# Shaping a nanobody against a DUF4177 protein

The target is a bacterial DUF4177 domain-containing protein, possibly just one domain of it. Its site combines helices, strands and loops, mixing charged side chains with hydrophobic patches.

Target sequence: MERFQYSITRHPAESFQEVAYYCTEDGTCALEDVPVDQVTVLEEILNERGRAGWELIQVVFGKNGLLAFWKRPISP

Starting nanobody (VHH): QLQLVESGGGLVQAGGSMRLSCAASGTSGLDRPGWHRQAPGKQRELVAKIFADRTYYDDSVKGRFTISRDNTKNTVYLQMNSLKVEDTAVYYCAALSYLDGPQDYWGQGTQVTVSS

A model of the two together, with the target as the first chain:
């Protein structure tokens, strides 16, 4: 009978954005969001964990990002 | 285990070329990989970075340096052409891993010295 270990990872909303800060010659400063494809980021999260042997169970979306729930077989 | 290993640094004459490599080992992700450099007595500065399908270059290296990646080797490269003495620095590879939540991780650095 196969046995499993479980893990939860937290991915804050900032993981799906990159923010650049720049200033003009006269000292005015602004934040600029660098566009990041959210699907690409989520795929990288899934694939990195998948390469480590984790299988995704579910994702829970919240105010501050998401939680991902994983399982992996326990090796003898 | 998160590891980045830089290679390819050394001594080169001004006007020459050099290619740096950075390999991620284990199951590590190589998201938003980039190169930073730190000259003696100066703060570490971003040189080049990949954002998904885009690239960023510092103005001082634009047109001379090219960042690229090979996903099959989990490796990122920095091709440095038309090197100047001002490019002398320790070059650090950095990337983002999501393995245990998002965290930045860094290599140990490789010295690049450009002589006149």
């Amino acid at each position: 009978m196969e046995r499993f270990q479980y893990s939860i990872t937290r991915h804050p909303a900032e993981s799906f954005q990159e923010v650049a800060y720049y200033c003009t010659e006269d000292g005015t400063c602004a934040l600029e969001d660098v566009p990041v494809d959210q699907v690409t980021v989520l795929e990288e999260i899934l694939n990195e964990r998948g390469r480590a042997g984790w299988e995704l169970i579910q994702v829970v979306f919240g105010k501050n990002g998401l939680l991902a729930f994983w399982k992996r077989p326990i090796s003898p | 285990q998160l590891q980045l290993v830089e290679s390819g640094g050394g001594l080169v004459q001004a006007g020459g070329s050099m290619r740096l490599s950075c390999a991620a080992s284990g199951t590590s992700g190589l998201d938003r990989p980039g190169w930073h450099r730190q000259a003696p007595g100066k703060q570490r500065e971003l040189v080049a970075k990949i954002f998904a399908d885009r690239t960023y270059y510092d103005d001082s290296v634009k047109g001379r340096f090219t960042i690229s990646r090979d996903n099959t080797k989990n490796t990122v490269y920095l091709q440095m052409n038309s090197l100047k003495v001002e490019d002398t620095a320790v070059y650090y590879c950095a990337a983002l891993s999501y393995l245990d939540g998002p965290q930045d991780y860094w290599g140990q650095g490789t010295q690049v010295t450009v002589s006149s």

Numbering is sequential along each chain, and residues are the binder's unless labelled as the target's. All structures and binding effects here are computed rather than measured.

Initially, R32 in CDR1 and K49 in CDR2 form salt bridges with target E18. In CDR3, Y98 lies against target H11, V41, E44 and I45, while D100 pairs with target R49.

## CDR2 and the helical face

Q: Before I put F51->V on the order sheet, does it hurt binding?

A: No, it is predicted to help. In CDR2, F51 touches target E18, whereas valine also meets target V34. A compact, branched side chain probably fits better between these loop residues. The change enters the parent sequence, the best design so far.

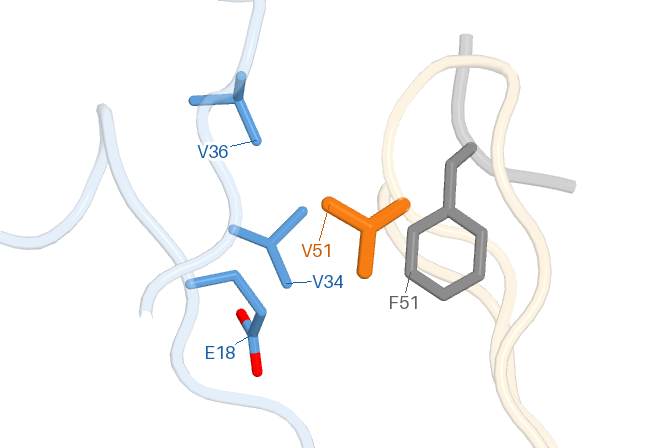
F51->V beside target E18, V34 and V36, with the old side chain gray, the new one orange and target residues blue. These views use one predicted model apiece and draw its polar contacts as dashes; the text follows the consensus of the predictions, so the two can differ.

Q: True or false: with Y98->R/G101->A, the binder no longer binds as well as the parent sequence.

A: True, predicted binding is far weaker. In the parent's CDR3, Y98 covers target V41 and I45, and G101 grazes the target's T9–H11 strand. This design cannot be placed reliably, so contacts cannot tell us which change matters.

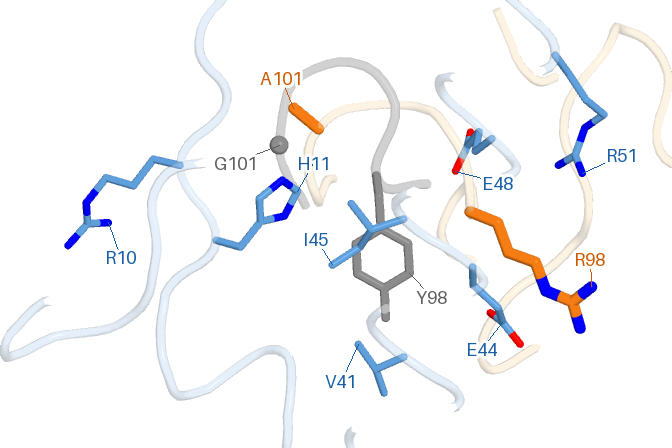
Y98->R/G101->A laid onto the earlier pose, near target R10, H11, V41, E44 and I45.

Q: How would you describe the impact of G29->L/Y57->W on binding?

A: Negative, by prediction. G29 in CDR1 makes a backbone hydrogen bond to target E48, while Y57 in CDR2 has no lasting contact. Leucine might crowd that bond, but no dependable pose emerges and neither change is isolated.

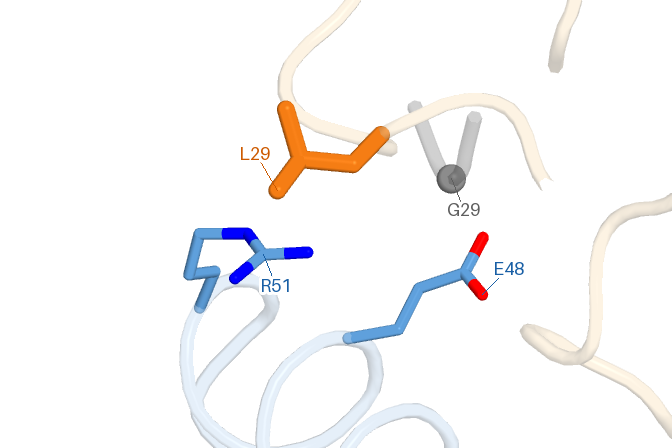
G29->L beside target E48 and R51.

Q: With D31->F/V51->M, does the binder become less sticky toward the target?

A: No, it is modelled as stickier, and both changes stay. D31 has no steady contact in the parent, whereas F31 rests on target E44 and E48, plausibly covering their carbon stems while removing an unwelcome negative charge. M51 keeps target E18 and trades target V34 for A20.

Elsewhere, R32 gains a salt bridge to target E44 and the A52 backbone bonds to target E18, while K49 loses its salt bridge. Neither change can take sole credit.

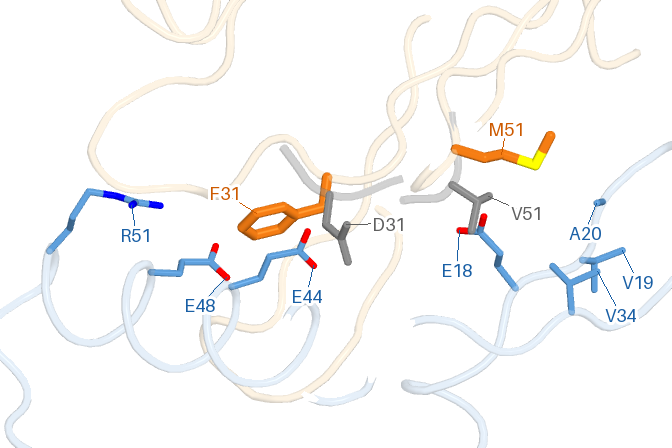
D31->F/V51->M among target E18, A20, V34, E44 and E48.

Q: Does F31->N/P102->S reduce affinity for the target?

A: Yes, computed affinity falls sharply. Small polar residues replace the CDR1 ring on target E44 and E48 and the CDR3 proline on target P12. Lost packing is a plausible cause, though there is no trustworthy pose to check.

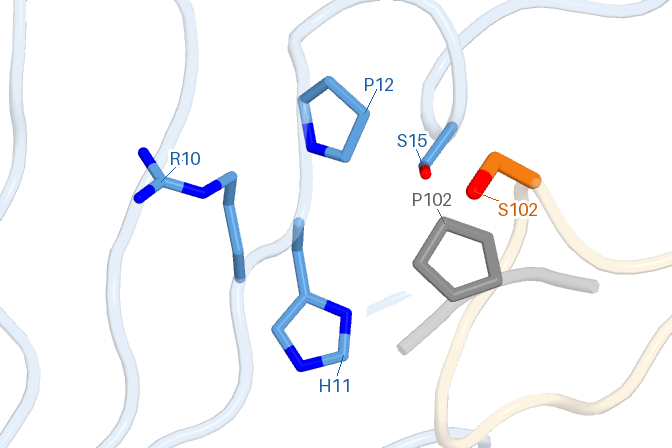
P102->S laid onto the earlier pose, near target R10, H11, P12 and S15.

## CDR2 along the target's loops and strand

Q: Before I order Y56->M, tell me: does it hurt binding?

A: Yes, predicted binding suffers. Y56 leans on target Y21, while methionine meets target A20 instead. R54 gains contact with target V34, but T27 leaves target R51. The pairing of aromatic rings may be worth more than its replacement.

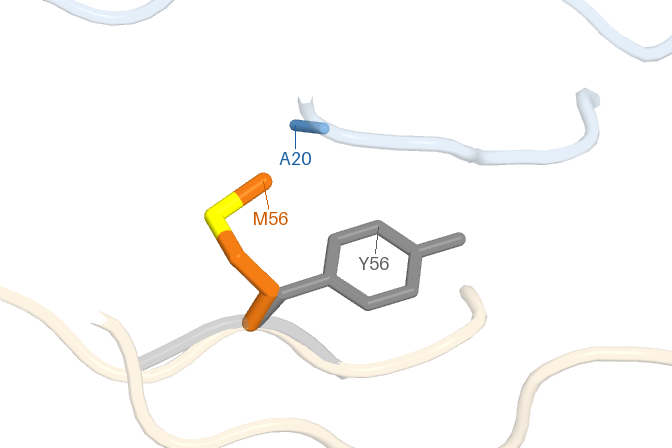
Y56->M near target A20, with the old binder laid onto the new pose.

Q: True or false: M51->V/A52->Q binds less well than the parent sequence.

A: False; it is expected to bind better, and both changes carry forward. V51 regains target V34. Where A52 offers a backbone bond to target E18, the longer, polar Q52 reaches target V36, D37 and T40 and hydrogen-bonds to the target's D37 backbone.

K49 recovers its salt bridge, and R32 trades target E44 for backbone bonds with target S15 and Q17. The two changes may work together.

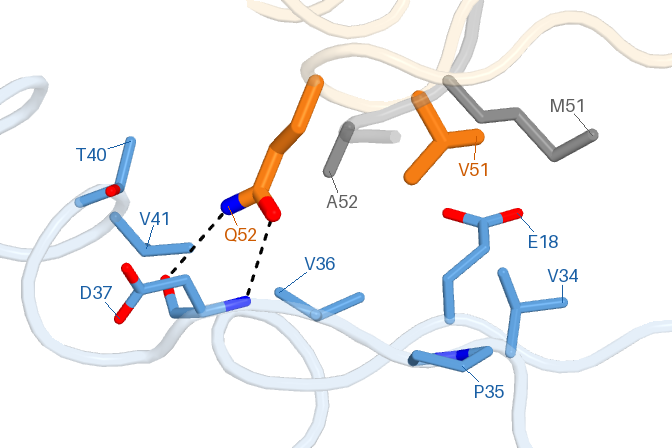
M51->V/A52->Q among target E18, V34, V36, D37 and T40.

## Across the three CDRs

Q: How would you describe the impact of G101->M?

A: Strongly negative in the predictions. G101 only brushes target T9, R10 and H11, and the methionine design finds no convincing placement. CDR3 may need glycine's small size or backbone freedom here, which would also fit the earlier design containing alanine.

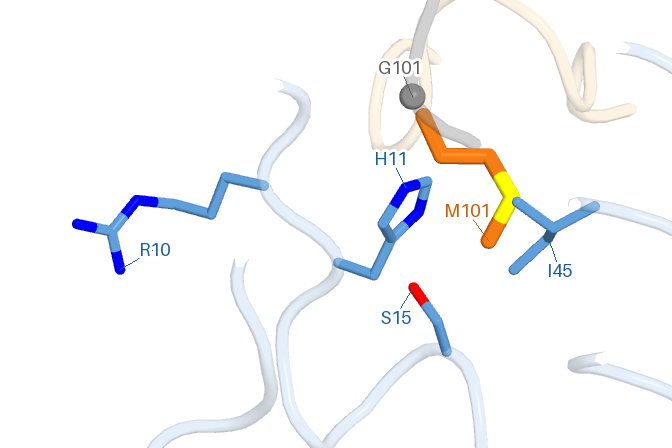
G101->M near target R10, H11, S15 and I45.

Q: If you can, please tell me: does F31->L make the binder less sticky?

A: Yes, much less sticky, as modelled. Leucine keeps target E44 but loses target E48, as does the L99 backbone. S28 picks up a hydrogen bond to that glutamate, apparently without compensating. A broad, flat ring seems better at spanning both glutamates.

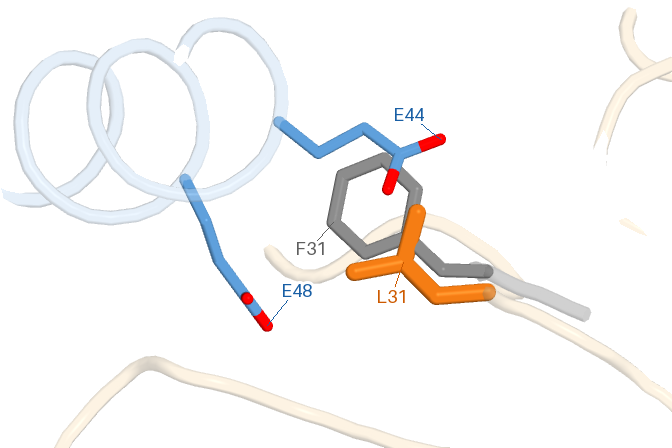
F31->L beside target E44 and E48.

Q: Does Y98->T/L99->Y reduce the binder's affinity?

A: Yes, predicted affinity drops steeply. In the parent, Y98 covers target E44 and I45, L99 covers target E48 and R49, and both bond to that helix through their backbones. Shrinking one and enlarging the other may spoil this fit, but the new pose is too uncertain to say.

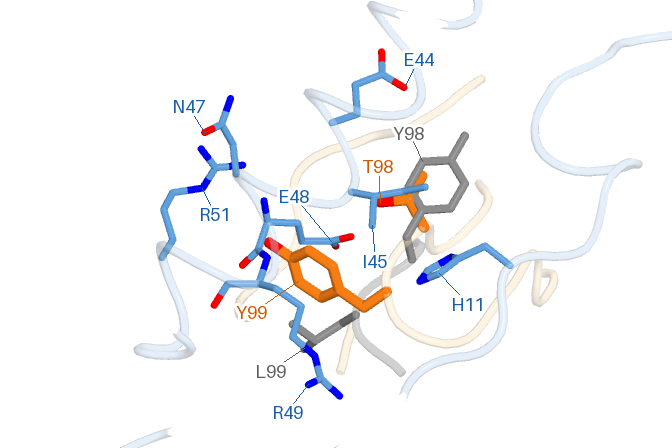
Y98->T/L99->Y laid onto the earlier pose, near target E44, I45, E48 and R49.

Q: Before V51->Y goes on the order sheet, does it hurt binding?

A: Yes, computed binding suffers badly. Tyrosine touches target V36 in place of target E18 and V34, and neighbouring Q52 loses target V36 and D37, including its hydrogen bond. The ring probably displaces glutamine, echoing the earlier preference for valine over phenylalanine.

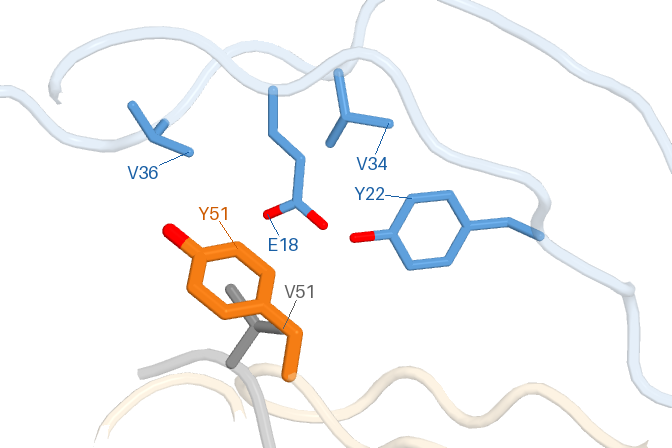
V51->Y among target E18, Y22, V34 and V36.

Q: True or false: with G29->R/Q52->K, binding falls below that of the parent sequence.

A: True, it is predicted to fall far below. G29 sits at the fringe of target E48, and Q52 bonds to the target's D37 backbone. Positive charges might seem suited to these acidic neighbours, yet no reliable pose results, leaving the cause unresolved.

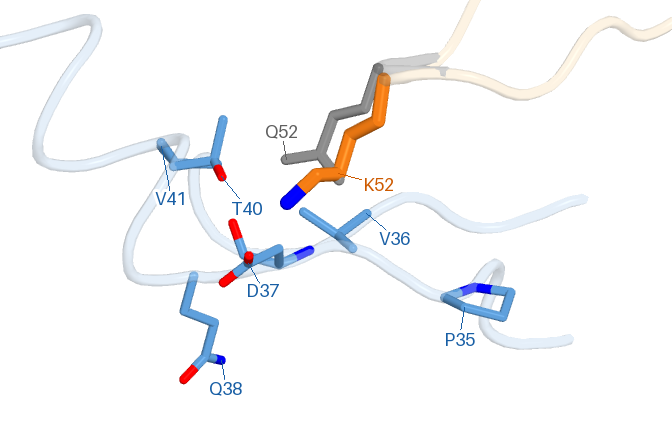
Q52->K laid onto the earlier pose, near target V36, D37 and T40.

## CDR3 on the helix

Q: How would you describe the effect of L99->N on binding?

A: Negative, as computed. Asparagine keeps the backbone bonds to target E48 and R49 but no longer rests against that arginine, although Y98 gains a hydrogen bond to target E44. Leucine probably suits the arginine's nonpolar stem better.

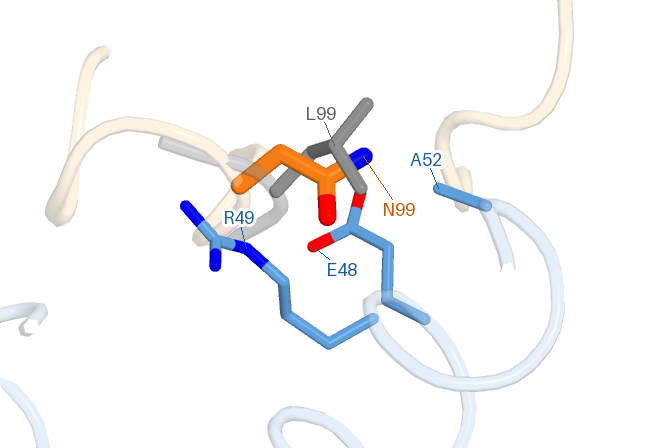
L99->N beside target E48, R49 and A52.

Q: With Y98->S, does the binder become less sticky?

A: Yes, it is expected to be far less sticky. Serine is too short to cover target E44 and I45 as tyrosine does, and the design has no settled pose. Alongside the arginine and threonine designs, this single change suggests that the ring is an anchor.

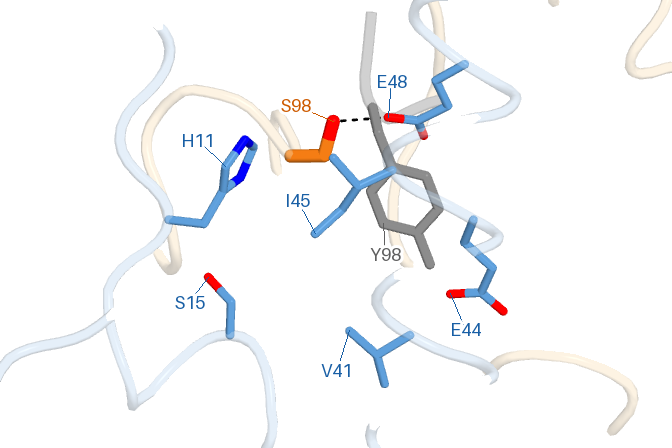
Y98->S among target H11, V41, E44, I45 and E48.

## The CDR2 and CDR1 flanks

Q: Does R54->W reduce affinity for the target?

A: No, it raises predicted affinity and joins the parent sequence. R54 in CDR2 touches target P35, whereas tryptophan lies on target A20 and V34. Covering this hydrophobic patch apparently outweighs Y56 losing target V34 and Y98 losing target V41.

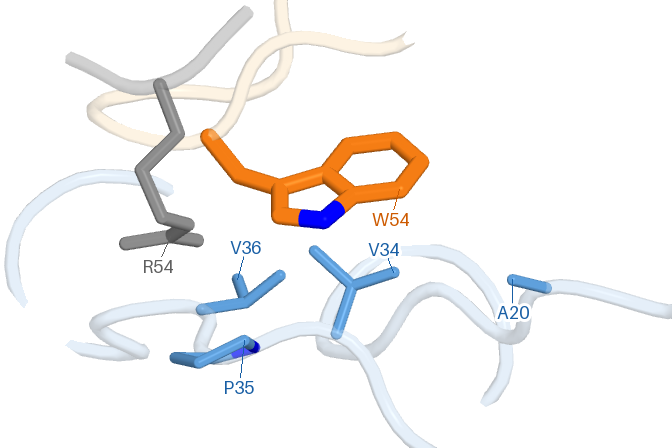
R54->W beside target A20, V34, P35 and V36.

Q: Before I order F31->L on this parent sequence, does it hurt binding?

A: Yes, modelled binding again suffers greatly. Leucine holds only target E44, and both G29 and L99 lose backbone bonds to target E48. New bonds from T27 and S28 do not rescue it, reinforcing the case for the ring.

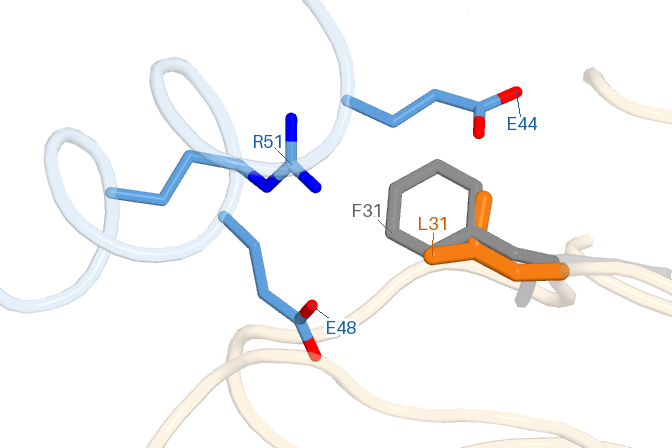
F31->L beside target E44, E48 and R51.

Q: True or false: G29->D/Q52->Y no longer binds as well as the parent sequence.

A: True, predicted binding is much poorer. D29 keeps the backbone bond and gains a salt bridge to target R51, but puts negative charge beside target E48. Y52 retains target V36 and T40 while losing target D37, and R32 gives up its bonds to the target backbone for target E44. Repulsion and lost hydrogen bonds could both contribute.

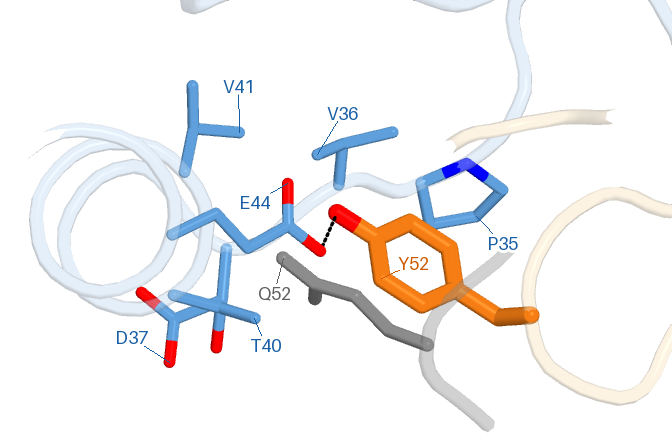
Q52->Y among target V36, D37, T40 and E44.

## The whole interface

The best design carries D31->F/F51->V/A52->Q/R54->W. It is predicted to bind far better than the start, with a confidently modelled interface.

Final sequence: QLQLVESGGGLVQAGGSMRLSCAASGTSGLFRPGWHRQAPGKQRELVAKIVQDWTYYDDSVKGRFTISRDNTKNTVYLQMNSLKVEDTAVYYCAALSYLDGPQDYWGQGTQVTVSS

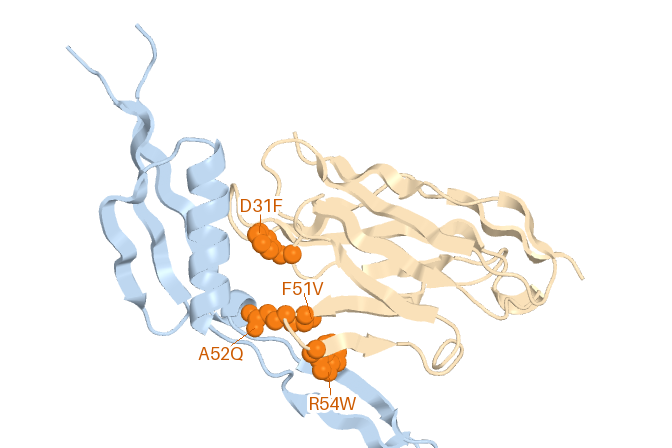
The final complex, with the target pale blue, the binder pale orange and side chains that differ from the start as orange spheres.

On the target's E44–R49 helix, the predictions favor aromatic rings at binder positions 31 and 98 and leucine at 99. In CDR2, they favor compact valine at 51, paired with glutamine at 52 to reach the target's D37 backbone, and tryptophan at 54 over target A20 and V34. R32, K49 and D100 supply salt bridges, though no design tests them directly.

The predictions also favor keeping Y56 and G101 and, less certainly, G29 and P102. They argue against aromatic bulk at 51, smaller side chains at 31 or 98, and adding a charge merely because an opposite one lies nearby.